Substitutions in a nanobody modelled against a Pirellulaceae carrier domain-containing protein

The target was a carrier domain-containing protein from Pirellulaceae, possibly a single domain of it: MNSSEKITEIFAAVFQDLNDERPEEQQLEFDASTPLVGSRSSLDSIEMVTLLVNLETSLSESFGRPIRLSDEKAMSETRSPFKNIATLVAFATKVVETSNDD

The starting nanobody, numbered sequentially along its chain, was: QVQLVESGGGLVQAGGSLRLSCAASGRLDDVLLTGWFRQAPGKERESVAAIEVSDGSTHYADSVKGRFTISRDNSKNTVYLQMNSLKPEDTAVYYCAAFALVGEDYYWFILYWGQGTQVTVSS

Here is the predicted structure of the unmutated complex.
């Protein structure tokens, strides 16, 4: 299983935990285009914080080292990875696979 | 560019009270929410309480509702957690966190963390 597939499974599990606390009529679809930010996202600030903390925890456990997705030092000025699930998975994959080779 | 400094932790008897403080400094304009997480030995970090900057709305974990109160002093950029009726299971390192949304076309979600302050509740 490559890193992207593993990260997608981790993300799906964390997303399912979020849905377990949501009403049936407010269940979030887990697919590549599901928005995480903006007016089309149904996530409030508390839910987004919970999601980020749980993702970072699960990634760190799975890959055996601290993984941060919300660190200001990694911020790009061009485009945020938080648009949707696909962009966040791609960003997390880059973070996991990146080492000292910049 | 946000620094968070916790204080107020310590050792207290069950049934007692403590008040935690989180002083924030730096670029605070983009902070949406400030809150408290805690982590007990061998357990995952869990949310405790949060307060929204925009309207002062508060949120609490079920395990602390009615016992803990989060509040904000607007003049000092400081968030407080009043912890009453403390139980041994409240023993943990308590972390202040600030959640910010930054950037121009697409938002970056940034979490800033304090260093943590130990709370120990003896039975």
């Amino acid at each position: 299983m490559n890193s992207s597939e593993k990260i997608t499974e981790i993300f799906a599990a964390v997303f399912q935990d979020l849905n377990d606390e949501r009403p049936e009529e407010q269940q979030l679809e887990f697919d590549a285009s599901t928005p995480l930010v903006g007016s089309r996202s149904s996530l409030d600030s508390i839910e987004m914080v919970t999601l980020l903390v749980n993702l970072e925890t699960s990634l760190s456990e799975s890959f055996g080292r601290p993984i941060r997705l919300s660190d200001e030092k990694a911020m790009s000025e061009t485009r945020s990875p938080f648009k949707n699930i696909a962009t966040l998975v791609a960003f997390a994959t880059k973070v996991v696979e990146t080492s000292n080779d910049d | 560019q946000v620094q968070l400094v916790e204080s107020g932790g310590g050792l207290v008897q069950a049934g007692g009270s403590l008040r935690l403080s989180c002083a924030a400094s730096g670029r605070l304009d983009d902070v949406l929410l400030t809150g408290w997480f805690r982590q007990a030995p061998g357990k995952e970090r869990e949310s405790v309480a949060a307060i929204e900057v925009s309207d002062g709305s508060t949120h609490y974990a079920d395990s602390v509702k009615g016992r803990f109160t989060i509040s904000r002093d607007n003049s000092k950029n400081t968030v407080y957690l009043q912890m009453n009726s403390l139980k041994p299971e409240d023993t943990a390192v308590y972390y202040c966190a600030a959640f910010a949304l930054v950037g121009e076309d697409y938002y970056w979600f940034i979490l800033y963390w304090g260093q943590g302050t130990q709370v120990t509740v003896s039975s």

All structures and binding outcomes below were predicted by computation, and none was measured.

The Tyr106Lys/Leu111Ala mutant was predicted to bind the target worse than the starting design. In the binder's CDR3, Leu111 had packed against target Val49 and Ser70 and made backbone hydrogen bonds to Arg68 and Ser70. Alanine kept only the bond to Ser70, suggesting that a larger side chain helped seat the loop. Position 106 only grazed the target with either residue.

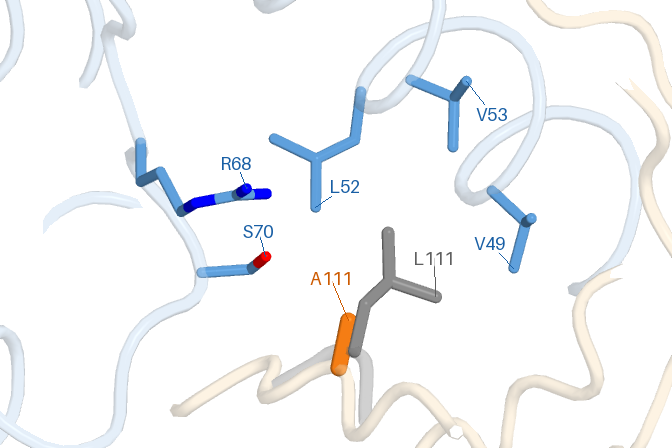
Leu111Ala near target Val49, Arg68 and Ser70, with the old side chain gray, the new one orange and target residues blue. In every panel, a dashed line is a polar contact in that particular model; the text goes by what most predictions agree on, which may be fewer bonds.

Given His59Val and Leu111Asn, the starting binder was expected to bind far worse. His59 in CDR2 had rested on target Ile46, and Leu111 on Val49. The mutant could not be placed reliably, so its contacts were unknown, although polar asparagine seemed a poor partner for a valine.

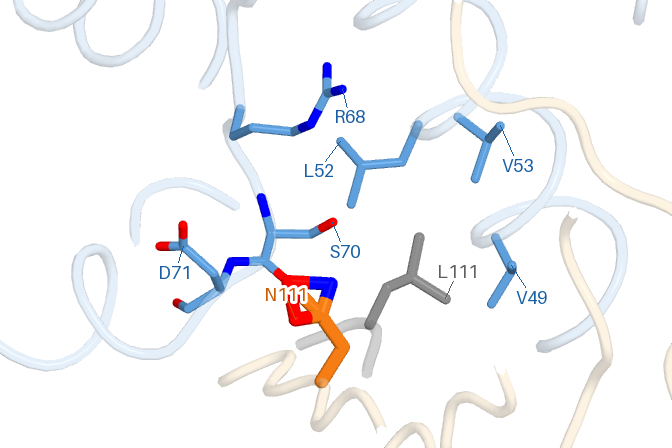
Leu111Asn near target Val49, Leu52, Arg68 and Ser70.

Tyr106Trp with Phe109Lys sharply lowered predicted binding. Again no dependable complex emerged. Phe109 in CDR3 had lain against target Val37, Met48, Leu52 and Phe82, and burying a charge among these nonpolar residues would plausibly be costly.

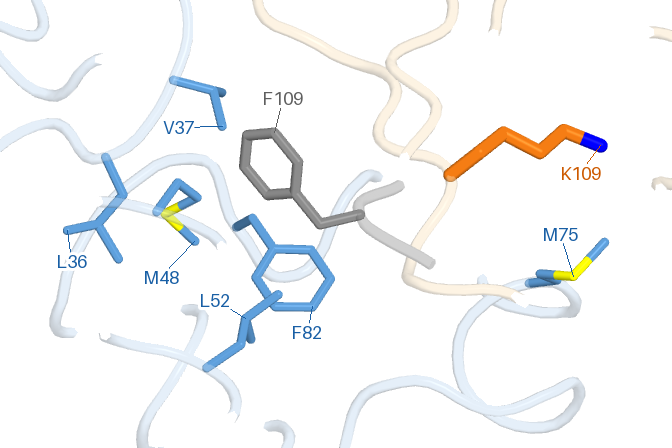
Phe109Lys near target Val37, Met48, Leu52 and Phe82.

The Arg27Gly/Tyr106His mutant bound worse in the model. Arg27 in CDR1 had formed a salt bridge with target Glu72, whereas neither new residue held a steady contact. Losing that charge pair was the likelier cause, since Tyr106 had only brushed target Ser80.

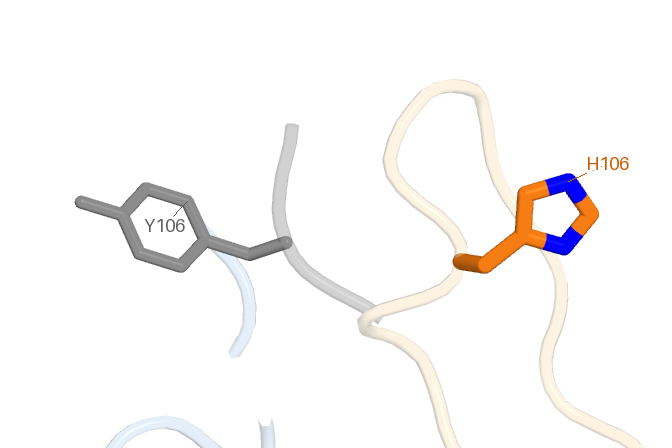
Tyr106His, with the old binder laid onto the new pose and no target residue close enough to draw.

With His59Phe and Tyr112Lys, the binder was predicted to bind much more weakly. Phe59 still met target Ile46, but Lys112 lost the hydrogen bond and packing that the CDR3 tyrosine had made with target Glu72, despite its complementary charge. Binder Ile110 also left Glu72, and Leu111 lost its bond to Arg68, suggesting that this stretch of loop had loosened.

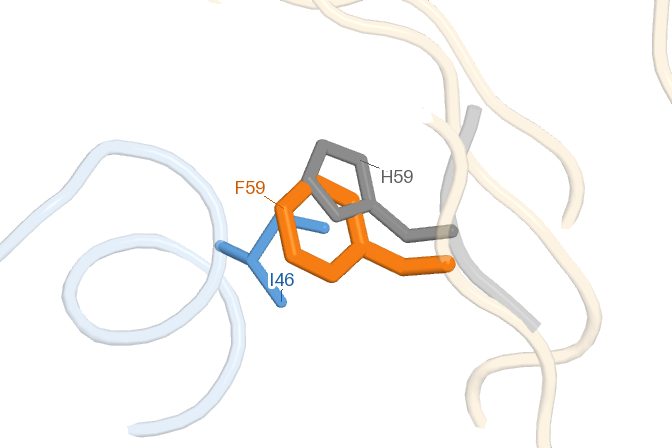
His59Phe beside target Ile46.

Trp108Ile together with Ile110Lys greatly reduced computed binding. Trp108 in CDR3 had spread across target Ala74, Met75, Ser80, Pro81 and Phe82, a surface that the smaller isoleucine failed to engage. Lys110 merely skimmed target Glu72, where Ile110 had packed.

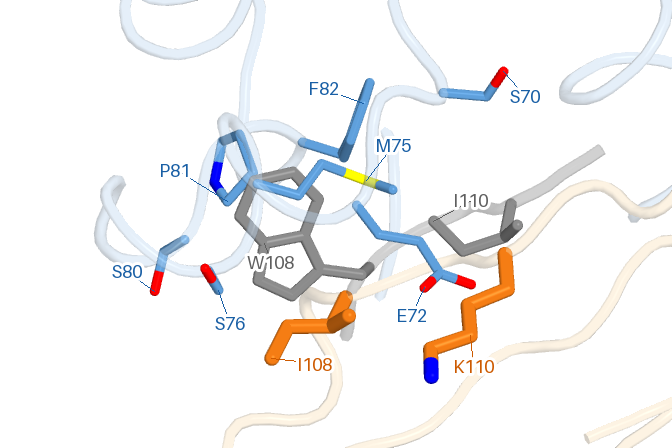
Trp108Ile and Ile110Lys near target Glu72, Met75, Pro81 and Phe82.

The Phe99Leu/Tyr106Asn mutant was predicted to bind better than the starting design. Leu99 in CDR3 packed on the same helical target residues as phenylalanine, Ser45, Met48 and Val49, and Asn106 stayed peripheral, near Thr78 and Ser80. Binder Phe109 lost its contact with target Leu52. The contacts did not explain the gain, but both substitutions were carried forward as the best design so far.

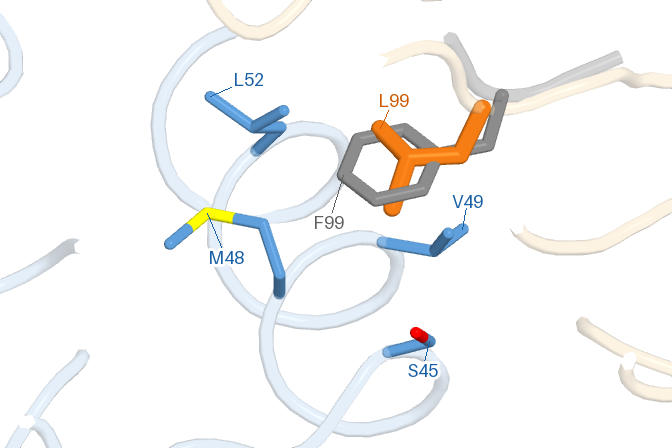
Phe99Leu near target Ser45, Met48, Val49 and Leu52.

When that design received Phe109Tyr and Ile110Arg, it was expected to bind worse. Tyr109 retained target Val37, Met48 and Phe82, although it brought a hydroxyl into nonpolar surroundings. Arg110 traded isoleucine's packing on target Met75 for packing and a hydrogen bond at Asp71, whose backbone it engaged. Binder Trp108 lost target Phe82 and Leu111 its bond to Arg68, which may have outweighed the new interaction.

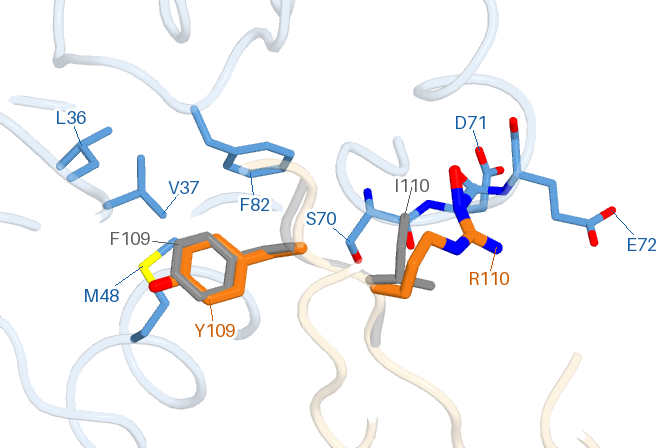
Phe109Tyr and Ile110Arg near target Val37, Met48, Asp71, Glu72 and Phe82.

Trp108Ser with Ile110Tyr caused a large fall in predicted binding. Tyr110 preserved the packing on target Glu72 and Met75, but Ser108 kept only a glancing contact with Pro81 from the tryptophan's broad footprint. This again suggested a need for the large indole ring.

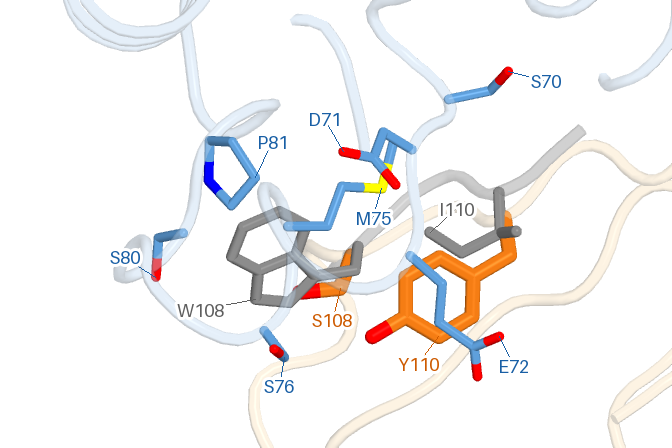
Trp108Ser and Ile110Tyr near target Glu72, Met75, Ser80 and Pro81.

The Phe109Tyr/Leu111Trp mutant bound far worse, according to the model, and its position on the target was uncertain. Because Tyr109 had given a placed complex alongside Arg110, suspicion fell on Trp111, perhaps too bulky for the leucine's site beside target Val49.

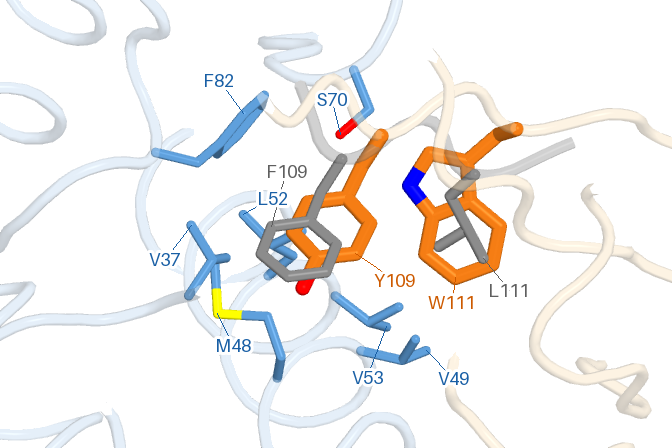
Phe109Tyr and Leu111Trp near target Met48, Val49, Ser70 and Phe82.

Given Tyr107His and Phe109Pro, the binder was expected to bind about as well as the best design so far. His107 in CDR3 kept the tyrosine's packing on target Val37 and its backbone hydrogen bond to Ser80. Pro109 matched the phenylalanine's contacts with target Val37, Met48 and Phe82 and also reached Leu52, so aromaticity appeared dispensable there. Neither substitution was retained.

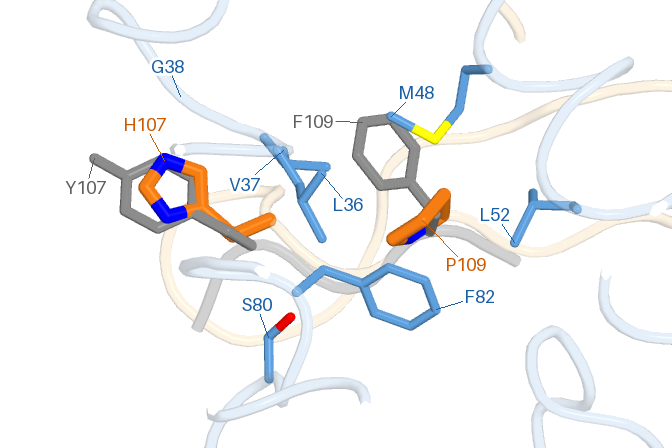
Phe109Pro and Tyr107His near target Val37, Met48, Leu52, Ser80 and Phe82.

Leu33Tyr with Tyr107Met raised predicted binding. In CDR1, Tyr33 kept the leucine's contacts with target Ser45 and Ile46 and extended to Val49. The flexible Met107 preserved the interactions with target Val37 and Ser80 and added packing on Lys83. New hydrogen bonds also reached target Ser45 from the binder's Leu32 backbone and from Glu52 in CDR2. Closer engagement of this helix may have helped, though the two effects were not separated. Both substitutions joined Leu99 and Asn106 in the best design so far.

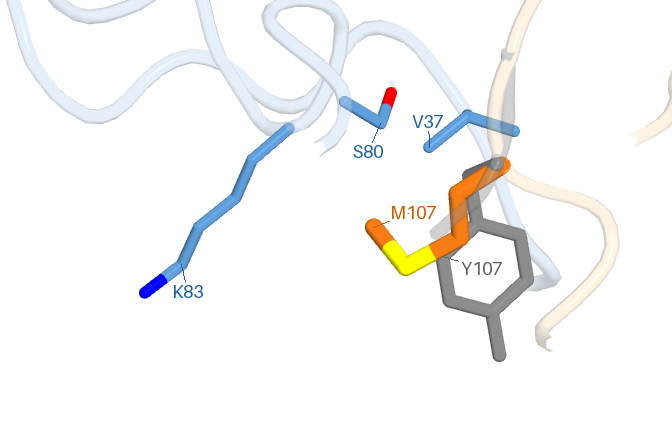
Tyr107Met near target Val37, Ser80 and Lys83.

The Glu52Arg/Met107Tyr mutant was predicted to bind about equally to that design. Glu52 had hydrogen-bonded to target Ser45 while lying near the like-charged Asp44. Arg52 gave up those bonds for a salt bridge with Asp44 and packing on Asp44 and Ile46, while Tyr107 lacked the contact with target Lys83. Gains and losses may have cancelled, and Glu52 and Met107 were kept.

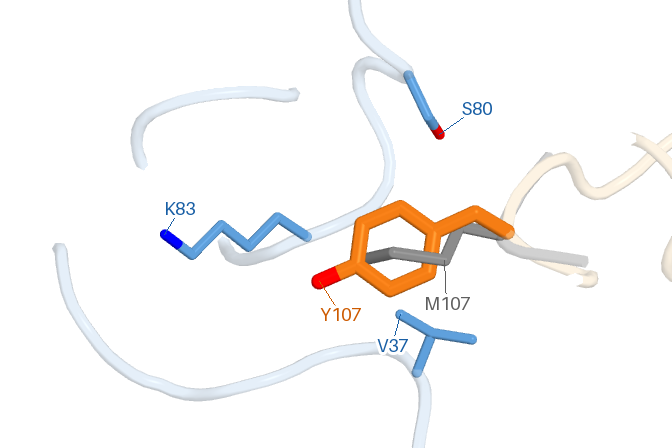
Met107Tyr near target Val37, Ser80 and Lys83.

With Trp108Ile and Ile110Arg, the binder was expected to bind far worse. Ile108 only brushed target Thr78 and Ser80, and Arg110 held none of the isoleucine's contacts with Ser70, Glu72 and Met75. The binder shifted, and its Leu99 came away from target Ser45 and Met48, consistent with the loss of an anchor.

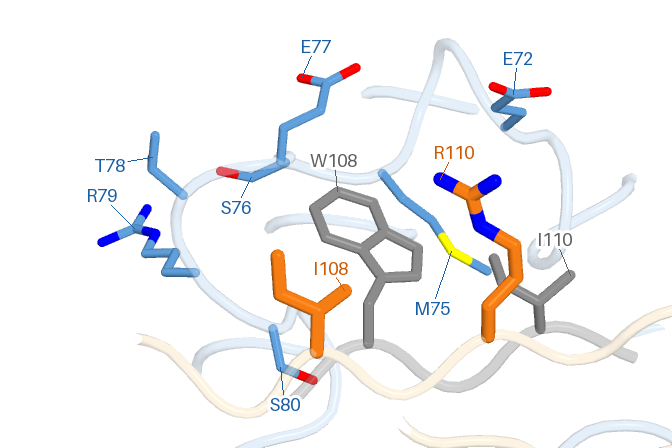
Trp108Ile and Ile110Arg near target Glu72, Met75, Thr78 and Ser80.

Glu52Tyr with Phe109Ile lowered modelled binding steeply. Tyr52 packed on target Ser45 and Ile46 but lacked the glutamate's hydrogen bonds. Ile109 touched target Val37, Leu52 and Phe82 but missed Met48, which both phenylalanine and proline had reached, and binder Leu111 lost its backbone pairing with target Ser70. Either substitution could have been responsible, so hydrophobicity alone might not suffice at position 109.

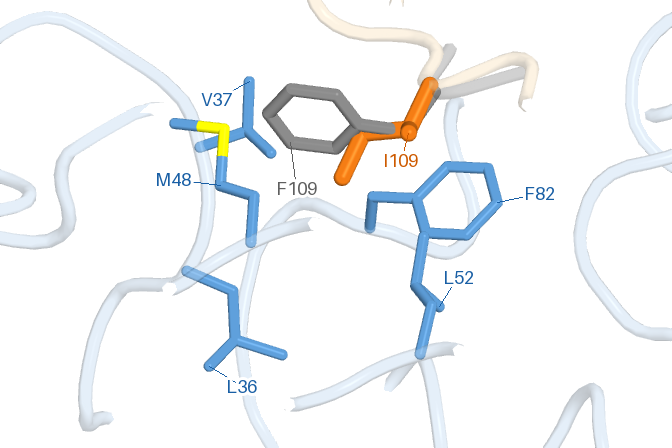
Phe109Ile near target Val37, Met48, Leu52 and Phe82.

The Leu32Thr/Leu111Val mutant was predicted to bind far worse. Thr32 in CDR1 still hydrogen-bonded to target Ser45. Val111 packed on target Leu52 and Ser70 instead of Val49 and lost the backbone bonds to Arg68 and Ser70, while binder Ile110 left target Glu72 and Tyr112 lost its bond to it. The shorter, beta-branched side chain may have displaced this segment.

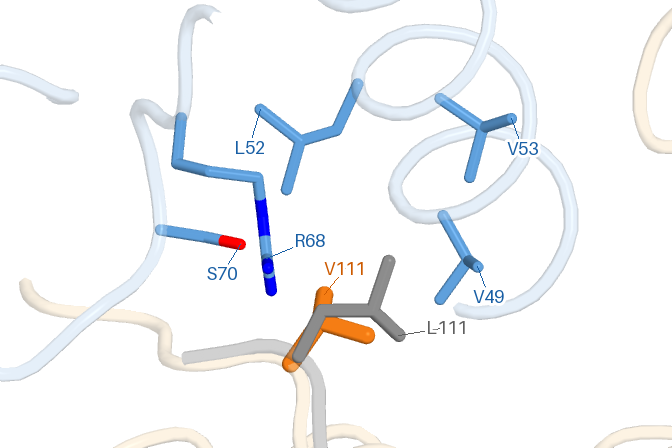
Leu111Val near target Val49, Leu52, Arg68 and Ser70.

Given Leu99Gln and Leu101Ile, the binder was expected to bind much more weakly. Ile101 in CDR3 kept the leucine's packing on target Val37. Gln99 stayed on target Val49 and hydrogen-bonded to Ser45 but lost Met48, and the bonds from binder Leu32 to Ser45 and Tyr112 to Glu72 disappeared. A polar amide probably suited this site less than leucine or phenylalanine.

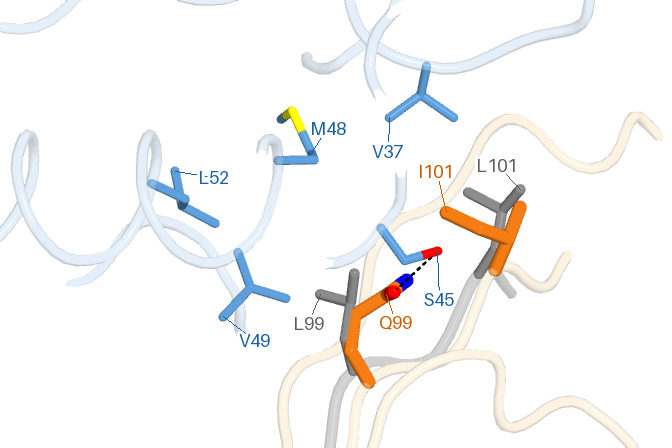
Leu99Gln and Leu101Ile near target Val37, Ser45, Met48 and Val49.

Gly103Pro with Phe109Asn greatly weakened predicted binding. Pro103 lost the glycine's faint contact with target Met75, and Asn109 only skimmed Val37, Met75 and Phe82. Binder Leu101 and Met107 also left target Val37. A polar residue at the nonpolar patch, a stiffened CDR3, or both could have accounted for this.

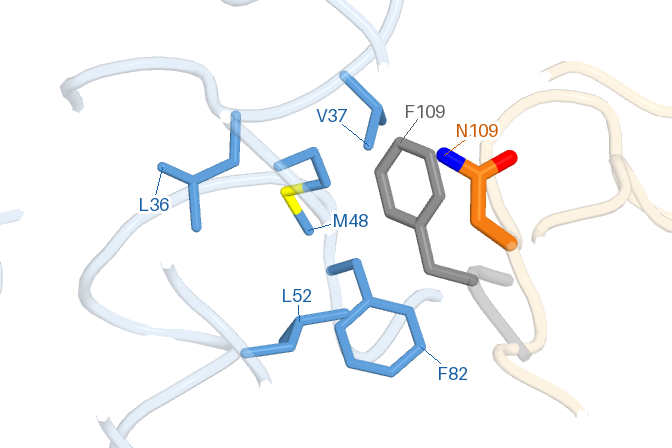
Phe109Asn near target Val37, Met48, Leu52 and Phe82.

The best design overall carried Leu33Tyr, Phe99Leu, Tyr106Asn and Tyr107Met. It was predicted to bind far better than the starting design, with a confidently modelled interface, and its sequence was: QVQLVESGGGLVQAGGSLRLSCAASGRLDDVLYTGWFRQAPGKERESVAAIEVSDGSTHYADSVKGRFTISRDNSKNTVYLQMNSLKPEDTAVYYCAALALVGEDNMWFILYWGQGTQVTVSS

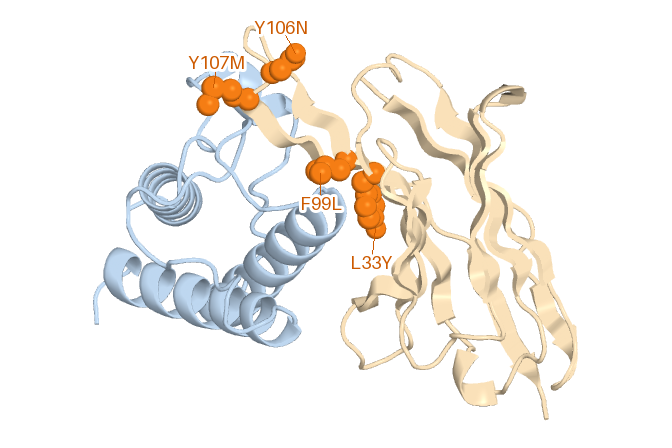
The final complex, with the target pale blue, the binder pale orange and side chains that differ from the start as orange spheres.

Because substitutions came in pairs, the preferences at single positions remained inferences. The predictions favored an interface carried by a largely hydrophobic CDR3: tryptophan at 108 across target Ala74, Met75, Pro81 and Phe82; phenylalanine or proline at 109 against Val37, Met48 and Phe82; and leucine at 111 on Val49, with its backbone bonded to Arg68 and Ser70. They also favored leucine at 99 and tyrosine at 33 on the target helix spanning Ser45 to Val49, and isoleucine at 110, tyrosine at 112 and arginine at 27 for target Glu72. Binder position 107 accepted tyrosine, histidine or methionine, all keeping the backbone bond to target Ser80. Position 52 accepted glutamate bonded to target Ser45 or arginine paired with Asp44, and 106 contributed little contact.

The predictions argued against shrinking binder Trp108, replacing Leu111 with smaller, bulkier or polar residues, and placing polar side chains at 99 or 109. They also disfavored positive charges at 110 or 112, even though these positions faced an acidic part of the target.